Interface mutations in an antibody Fv modelled against ribosomal protein L29

The starting design is an antibody Fv that sits across the helices of its target, 50S ribosomal protein L29 from Chromatiaceae, using loops from both the heavy chain (HC) and the light chain (LC). All structures are computed, and all effects on binding are predicted from those models rather than measured.

Target: MEPQSSAAELSERKRRRIRLARLEADVAYFQARLEMIGEPRSANQLTQRKAFALLLKTVSTKVAKVQRERPG

Starting design: VH: EVQLVESGAEVKKPGSSVKVSCKASGGSISNHPMSWVRQAPGQGLEWMGRILAVADILRYAQKFQGRVTITADESTSTAYMELSSLRSEDTAVYYCARHPQFGKYNGMDYWGQGTTVTVSS VL: QSALTQPASVSGSLGQSVTISCTGTSSDVGYSYYVSWYQQHPGKAPNLMIYDTNRASGVSNRFSGSKSGNTASLTISGLQAEDEADYYCSSSSNIGPSVFGGGTKLTVL

Structure prediction before any mutation:
């Protein structure tokens, strides 16, 4: 059971939760876009796959950072 | 139907490394996160790490950070886990497991048969 | 990472119901984290039963999952002999680290 938190700490947890939720939505979107492309069959599809893979990795790194800021 | 087939049992000496493979048939691993989970004799399940191959996204459990390397070869649908600096407490069954490809859900719905690694002093 | 707490063992009689708890911190079970449940018979790989609060494909409707506060629960109704196994909960964020609970041995009396 975690100790009682101040009002400022509770507000920061809410803001962190909102930031995390927005990032997680981006993760889900980029994953869906990669799935729709599947196995690329054109230069355009290959370029799109690379772009969404990079976006997914970038957002996933931000998710990891947010998760480390307030462990509790 | 997806099947995950792992490499055969290994007997290792302390201080050495082991690399276990996990080949998926009937499906792709590119968009499916692939986890490695171990279980020492008489003990519970212990998550080691995960890779999402399409984006080369890696996550490791803190306990194994620095000793575990997880990789994937999309062309052969094979994931690999290498554990270095082996100790006797690394004796366990090592499982690979595949996650679903959509959403925020992270359940492991397909599992390999397990690879027994024995580290003898 | 945070630990998930499960009872070491639970028991129930044939035909009855049991509930196995899985308790963590708000960062383990709360928003952005998903709990899944696995059944493991001796000598076998784990088998996914519940993801979040949904049954995995092919899993009997006798198995149900729920979540309230920092606790996820697996309820098994109409206990049968084959339900005797070890049960693990697992918590993870989307594509982030995962953690398993310590496991619960279910004995069917």
């Amino acid at each position: 059971m975690e100790p009682q938190s101040s009002a400022a700490e509770l507000s920061e947890r809410k803001r962190r939760r909102i930031r995390l939720a927005r990032l997680e939505a981006d993760v889900a979107y980029f994953q869906a876009r990669l799935e729709m492309i599947g196995e690329p069959r054109s230069a355009n599809q290959l370029t799109q796959r690379k772009a969404f893979a990079l976006l997914l990795k970038t957002v996933s790194t931000k998710v990891a950072k947010v998760q480390r800021e307030r462990p509790g | 139907e997806v099947q995950l087939v792992e490499s055969g049992a290994e007997v290792k000496k302390p201080g050495s490394s082991v690399k276990v493979s996990c080949k998926a048939s009937g499906g792709s691993i590119s968009n499916h996160p692939m986890s490695w989970v171990r279980q020492a004799p008489g003990q519970g399940l212990e998550w080691m790490g995960r890779i999402l191959a399409v984006a080369d996204i890696l996550r490791y459990a803190q306990k194994f950070q620095g000793r575990v390397t997880i990789t994937a070869d999309e062309s052969t649908s094979t994931a690999y886990m290498e554990l270095s600096s082996l100790r006797s407490e690394d004796t366990a069954v090592y499982y690979c497991a595949r996650h679903p490809q959509f959403g925020k859900y992270n359940g492991m719905d397909y599992w390999g048969q397990g690879t027994t690694v024995t580290v003898s002093s | 990472q945070s630990a998930l707490t499960q009872p070491a063992s639970v028991s129930g009689s044939l035909g009855q119901s049991v509930t196995i708890s899985c308790t963590g911190t708000s960062s383990d079970v709360g928003y952005s984290y998903y709990v899944s449940w696995y059944q493991q018979h001796p000598g076998k790989a784990p088998n996914l039963m519940i993801y979040d609060t949904n049954r995995a494909s092919g899993v009997s409707n006798r198995f149900s999952g729920s979540k309230s506060g920092n606790t996820a629960s697996l309820t098994i109704s109409g206990l049968q002999a084959e339900d005797e196994a070890d049960y693990y909960c697992s918590s993870s964020s989307n594509i982030g680290p995962s953690v398993f609970g310590g496991g619960t041995k279910l004995t069917v009396l």

Numbering is sequential along each chain and follows no antibody scheme. Binder residues are labelled HC or LC, and unlabelled residues belong to the target.

In CDR-H2, HC V54 rests on L34, HC A55 on A53, and HC I57 on L56, K57 and S60. HC D56 holds K57 through a salt bridge and a backbone hydrogen bond. Elsewhere, HC F102 lies against E35, and framework residue HC E74 pairs with R49. LC Y31 meets A21, LC N94 and LC I95 gather around V27, and LC S93 hydrogen-bonds to Q67. Each step modifies the working design, meaning the best one so far.

Step 1 combines HC F102→L, HC G107→V and LC Y33→G. The phenylalanine lies on E35, the glycine has no stable contact, and the tyrosine grazes Q67. The set is predicted to be beneficial and becomes the working design. The pose shifts, and HC L102 forms a backbone hydrogen bond with Q31, while the other new residues make no lasting contact. Removing aromatic bulk may let the loops settle differently, but no single mutation can be credited.

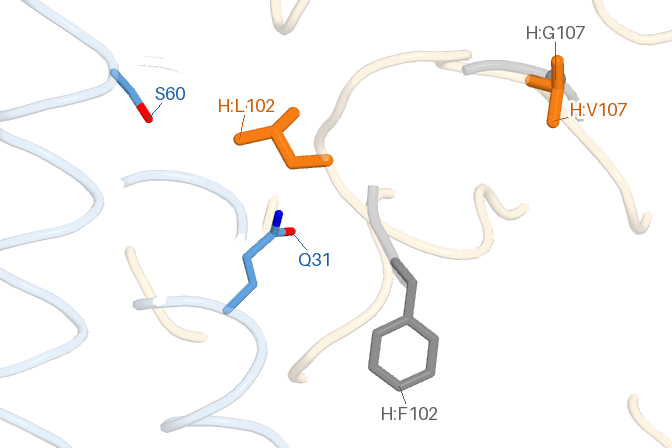
HC F102→L and HC G107→V with target Q31 and S60, showing old side chains in gray, new ones in orange and target residues in blue. In every panel, a dashed line is a polar contact in that particular model; a bond that most other predictions lack is treated as absent in the text.

Step 2 introduces HC N31→K, HC V54→Q and LC Y31→E. The asparagine brushes L34 and E35, the valine rests on L34, and the tyrosine now lies against R17. The result is predicted to be strongly deleterious. No reliable pose emerges, though placing a polar amide beside the hydrophobic L34 is one plausible cost.

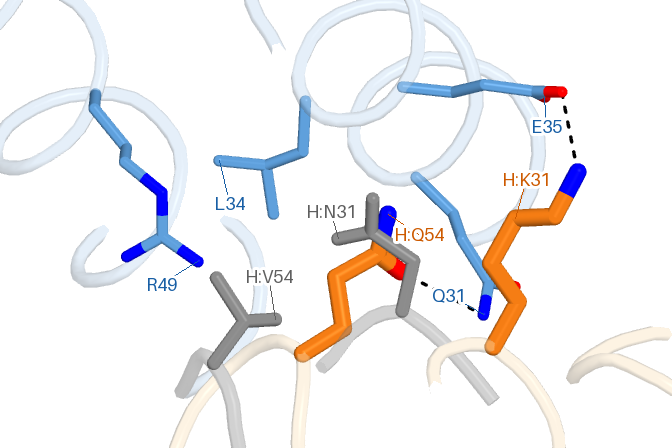
HC V54→Q and HC N31→K with target Q31, L34, E35 and R49.

In step 3, HC N31→F, HC D56→L and HC I57→N replace a light contact with L34 and E35, the bonds to K57, and packing against L56 and K57. The prediction is deleterious. In a different pose, HC F31 meets R49 and A53, HC L56 lies along K57, and HC N57 hydrogen-bonds to Q31 and S60. These contacts apparently fail to repay the lost charge pairing and hydrophobic packing.

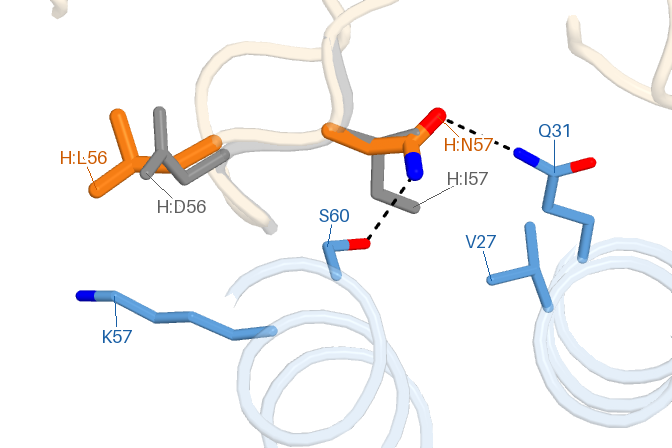
HC I57→N and HC D56→L with target V27, Q31, K57 and S60.

Step 4 makes HC V54→P at the L34 contact, with LC S26→R and LC S27→D at positions currently lacking a steady partner. Together they are predicted to be strongly deleterious. The pose shifts, the proline meets R49, and the arginine approaches the likewise positive R17. Despite some new contacts, HC D56 and HC L102 lose their backbone hydrogen bonds. Both loop distortion by proline and charge repulsion may contribute.

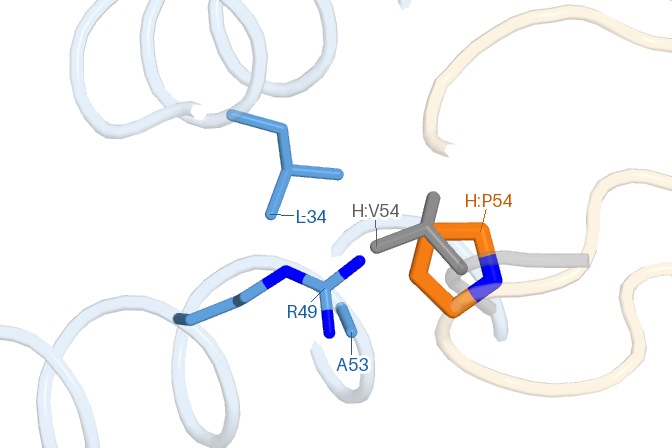
HC V54→P with target L34, R49 and A53.

Step 5 comprises HC L52→T, HC A55→Y and HC L102→Q. The original residues respectively skim Q31 and L56, sit against A53, and form a backbone bond with Q31. A strongly deleterious effect is predicted, and the Fv cannot be placed with confidence. Tyrosine may be too large for the space beside A53.

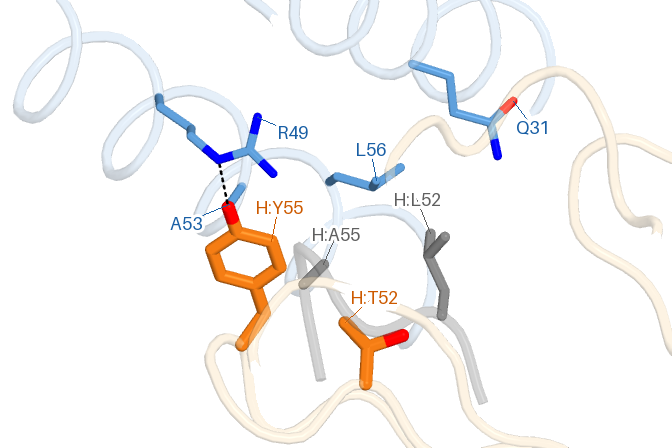
HC A55→Y and HC L52→T with target Q31, R49, A53 and L56.

Step 6 applies HC V54→D, HC I57→Y and LC S27→N. The valine covers L34, the isoleucine covers L56 and K57, and the serine has no regular partner. This variant is predicted to be strongly deleterious. Its pose is uncertain, but a carboxylate and a bulky ring are probably poor substitutes for aliphatic side chains facing the target's leucines.

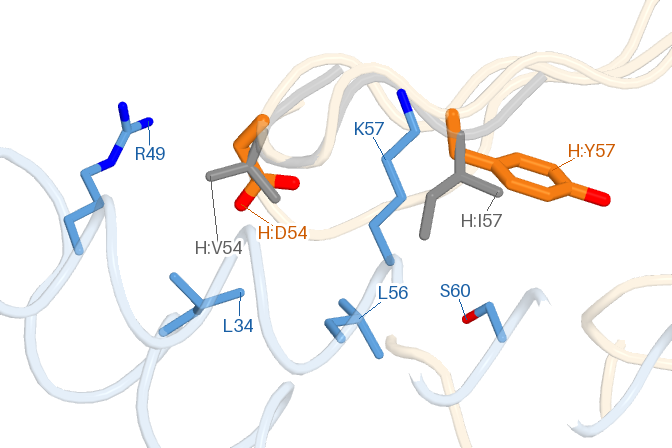
HC I57→Y and HC V54→D with target L34, R49, L56, K57 and S60.

Step 7 joins HC I57→L, at the contact with L56 and K57, to the reversions HC L102→F and LC G33→Y. HC L102 bonds to Q31, whereas LC G33 makes no stable contact. The combination is predicted to be strongly deleterious and yields no dependable pose. The reversions may undo the gain from step 1, with the altered branching at HC position 57 possibly adding a cost.

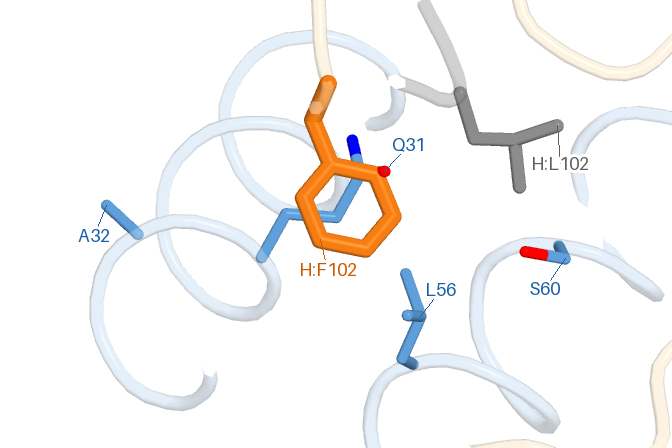
HC L102→F with target Q31, A32, L56 and S60.

Step 8 repeats HC I57→L and HC L102→F at those same contacts, now with HC A53→S at a noncontacting position. Again the prediction is strongly deleterious, with no trustworthy pose. Since the starting design accommodates HC F102, the isoleucine's shape may matter, although no variant tests that mutation alone.

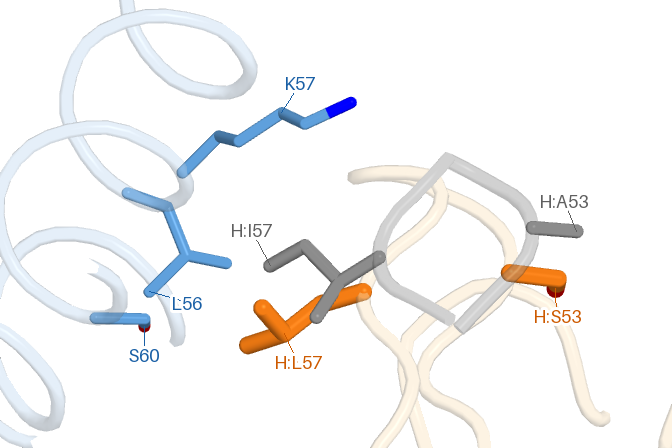
HC I57→L and HC A53→S with target L56, K57 and S60.

In step 9, HC N106→Y, HC V107→A and LC G33→Y alter residues with no persistent target contact. The change is predicted to be deleterious. The replacements also lack partners, yet the pose shifts. HC Q101 gains contact with E35 and HC Y105 with Q31, while HC L102 loses its bond to Q31 and LC N94 its packing on E24. The effect is probably indirect, through loop shape.

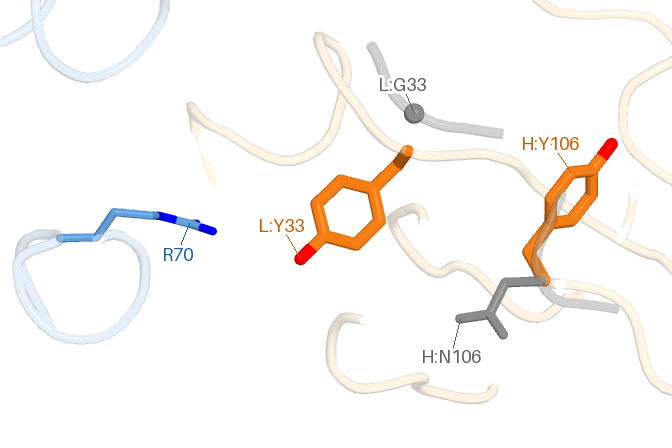
LC G33→Y and HC N106→Y with target R70.

Step 10 introduces HC A55→G, HC D56→T and HC L102→I, whose original residues engage A53, K57 and Q31, respectively. It is predicted to be strongly deleterious. No convincing complex is obtained. Glycine removes the methyl group facing A53 and threonine cannot form a salt bridge, so CDR-H2 may lose its hold.

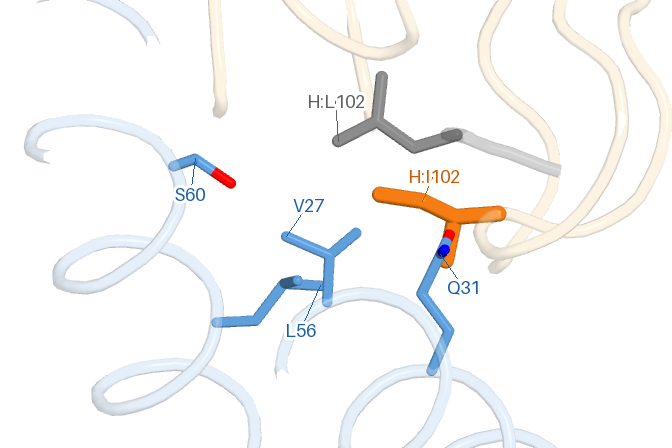
HC L102→I with target V27, Q31, L56 and S60.

Step 11 tests HC G103→Y, LC S26→T and LC S93→D. Of these positions, only LC S93 has a steady contact, its hydrogen bond to Q67. The predicted effect is strongly deleterious, and the binding mode is unresolved. Replacing glycine may restrict CDR-H3, and aspartate may be unfavorable near the acidic E24.

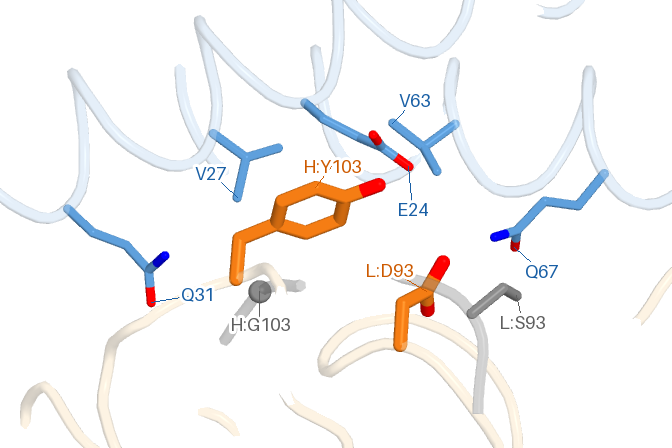
LC S93→D and HC G103→Y with target E24, V27, Q31, V63 and Q67.

Step 12 tests HC H32→Y, HC P100→H and LC S32→G, all at positions without a steady contact. The set is predicted to be strongly beneficial and is carried forward as the working design. In a shifted pose, HC Y32 lies against E35 and HC H100 hydrogen-bonds to it. HC S28 gains a bond to E39, and HC N31 engages Q31 and L34. Losses include the bonds from HC L102 to Q31 and from LC S93 to Q67. A ring and a hydrogen-bond donor suit glutamate's aliphatic stem and charged tip, and may draw CDR-H1 onto the target, although the individual contributions are unknown.

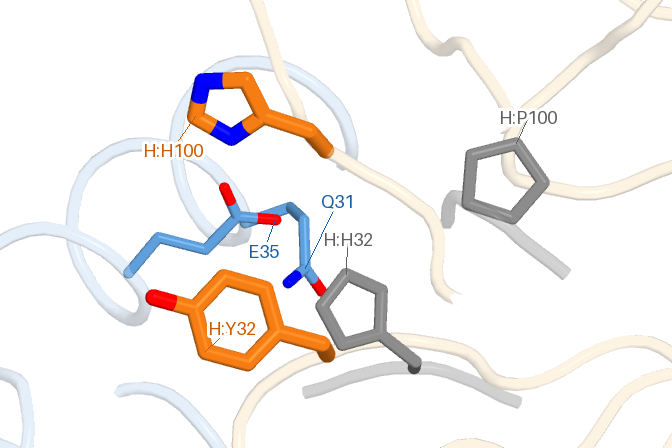
HC H32→Y and HC P100→H with target Q31 and E35.

Step 13 makes LC Y31→R, LC S93→K and LC N94→H. The tyrosine now covers R17 and A21, the serine bonds to E24, and the asparagine touches V27 while forming a backbone bond with E24. The outcome is predicted to be neutral, so the working design stays. LC R31 lies against R17 despite their like charges, LC K93 grazes Q67, and LC H94 touches V27 and bonds to Q31. HC D56 also regains its salt bridge with K57. Gains and losses appear to cancel.

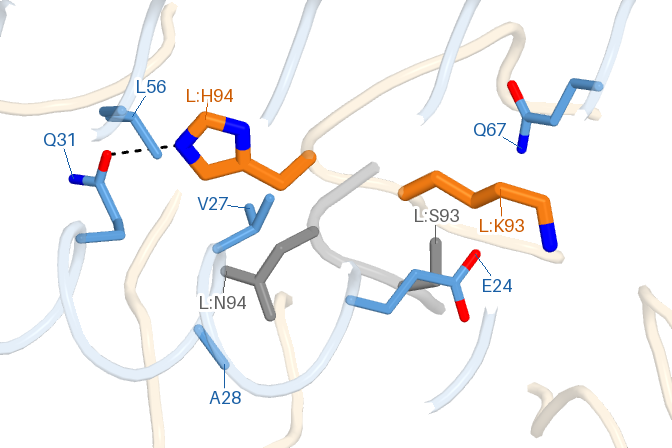
LC N94→H and LC S93→K with target E24, V27, Q31 and Q67.

Step 14 combines HC V54→I, HC A55→I and LC S93→D. The valine sits among L34, R49 and A53, the alanine against A53, and the serine bonds to E24. These mutations are predicted to be strongly deleterious. HC I54 keeps the same partners, but HC I55 extends to L56 and K57, which HC I57 no longer covers, and HC D56 loses its backbone bond. LC D93 lies near E24 and HC E74 near E39. Crowding in CDR-H2 and repulsion between acids are likely causes.

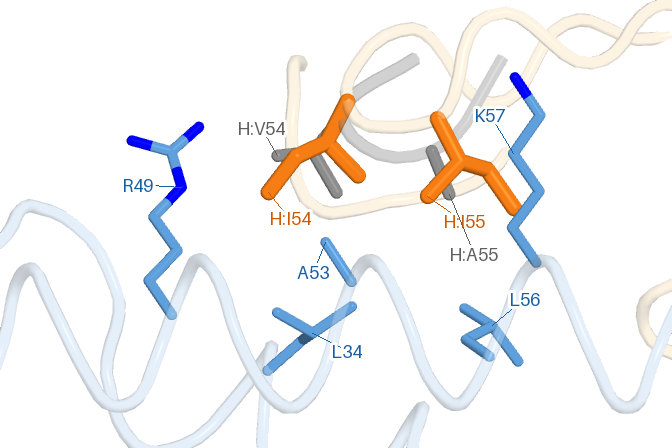
HC V54→I and HC A55→I with target L34, R49, A53, L56 and K57.

Step 15 applies HC A55→W, HC Q101→V and LC S93→H. The alanine meets A53 and the serine E24, while the glutamine spans A28, Q31 and A32 and makes a backbone bond with E35. The prediction is strongly deleterious. The Fv adopts another pose, with HC W55 at A25 and Y29, HC V101 on E24 and V27, and LC H93 just reaching E35. Tryptophan probably cannot fit the original site, and valine lacks glutamine's reach.

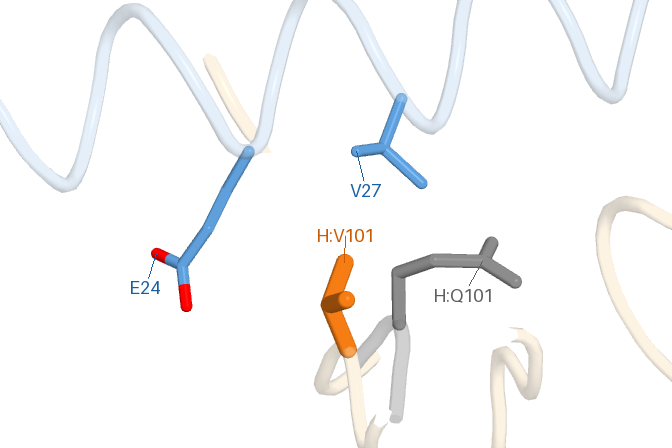
HC Q101→V with target E24 and V27.

In step 16, HC Y32→E, HC R59→F and LC S93→T replace the ring on E35, a glancing contact with Q67, and the serine bonded to E24. The variant is predicted to be strongly deleterious and has no well-defined pose. Exchanging the ring for a carboxylate plausibly turns packing against E35 into repulsion.

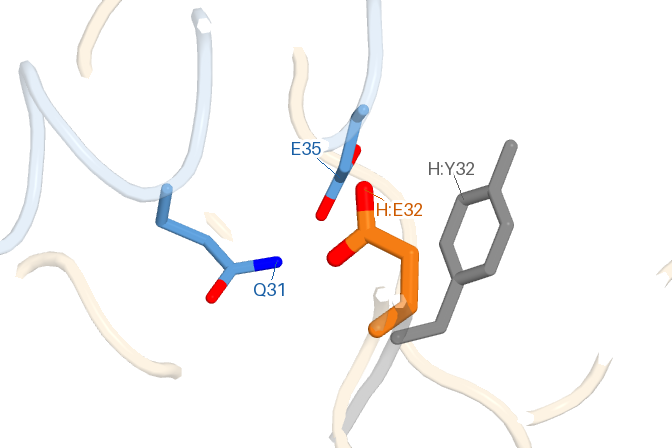
HC Y32→E with target Q31 and E35.

Step 17 introduces HC S30→G, LC V29→I and LC Y31→L. The serine skims R49, the valine has no stable partner, and the tyrosine covers R17 and A21. The set is predicted to be neutral and is not retained. HC G30 still skims R49, LC I29 remains unengaged, and LC L31 only brushes R17, suggesting that the tyrosine's packing contributes little.

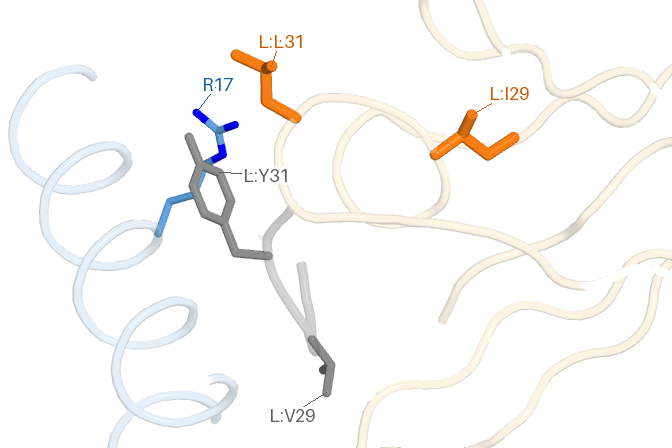
LC Y31→L and LC V29→I with target R17.

Step 18 comprises HC K104→V, LC Y31→F and LC N94→L. The lysine grazes A28, the tyrosine covers R17 and A21, and the asparagine engages E24 and V27. A deleterious effect is predicted. HC V104 still grazes A28, LC F31 meets R17 and I18, and LC L94 lies on V27 and Q31 without bonding to E24. LC I95 trades its packing on E24 and V27 for S60, so a loosened CDR-L3 may explain the result.

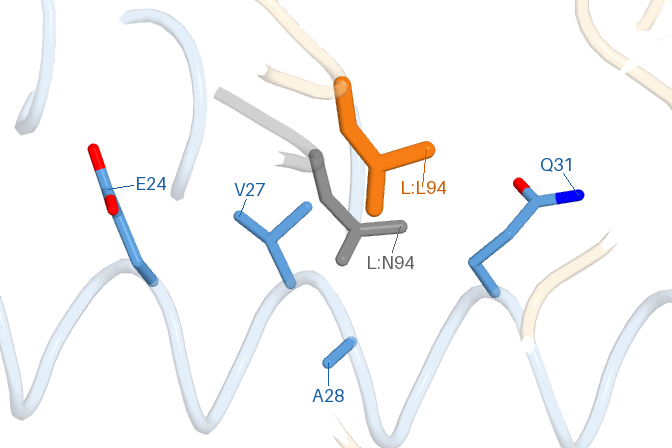
LC N94→L with target E24, V27, A28 and Q31.

The best design overall comes from step 12 and carries HC H32→Y, HC P100→H, HC F102→L, HC G107→V, LC S32→G and LC Y33→G. Relative to the start, these are together predicted to be strongly beneficial, with moderate confidence in the modelled interface.

Final design: VH: EVQLVESGAEVKKPGSSVKVSCKASGGSISNYPMSWVRQAPGQGLEWMGRILAVADILRYAQKFQGRVTITADESTSTAYMELSSLRSEDTAVYYCARHHQLGKYNVMDYWGQGTTVTVSS VL: QSALTQPASVSGSLGQSVTISCTGTSSDVGYGGYVSWYQQHPGKAPNLMIYDTNRASGVSNRFSGSKSGNTASLTISGLQAEDEADYYCSSSSNIGPSVFGGGTKLTVL

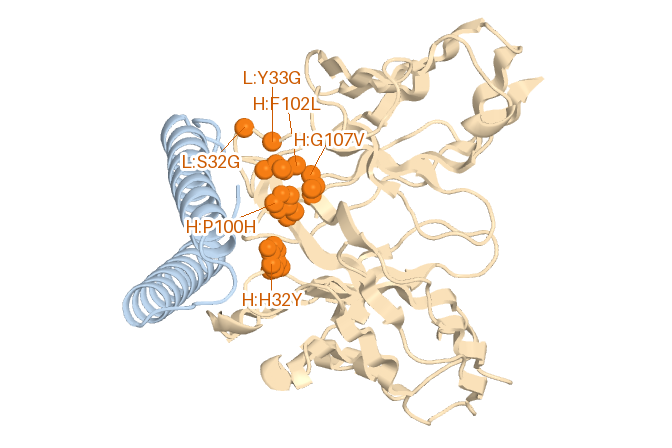
The final complex, with the target in pale blue, the binder in pale orange and side chains that differ from the start as orange spheres.

The predictions favor a binder that surrounds Q31, L34 and E35, with an aromatic ring at HC 32, a hydrogen-bonding side chain at HC 100, and the polar HC N31 and HC Q101 alongside. Against L34, A53, L56 and K57, they favor a compact CDR-H2 with a small hydrophobic residue at HC 54, alanine at HC 55, aspartate at HC 56 and isoleucine at HC 57. LC S93, LC N94 and LC I95 supply hydrogen bonds to E24 and packing on V27, although the first two can be replaced in a neutral combination, as can LC Y31. Glycines at LC 32 and LC 33 accompany the gains without steadily touching the target.

The predictions disfavor bulk at HC 55, polar residues or proline at HC 54, and acidic side chains facing E24 or E35. Because every step changes several residues at once, these preferences are inferences from combinations.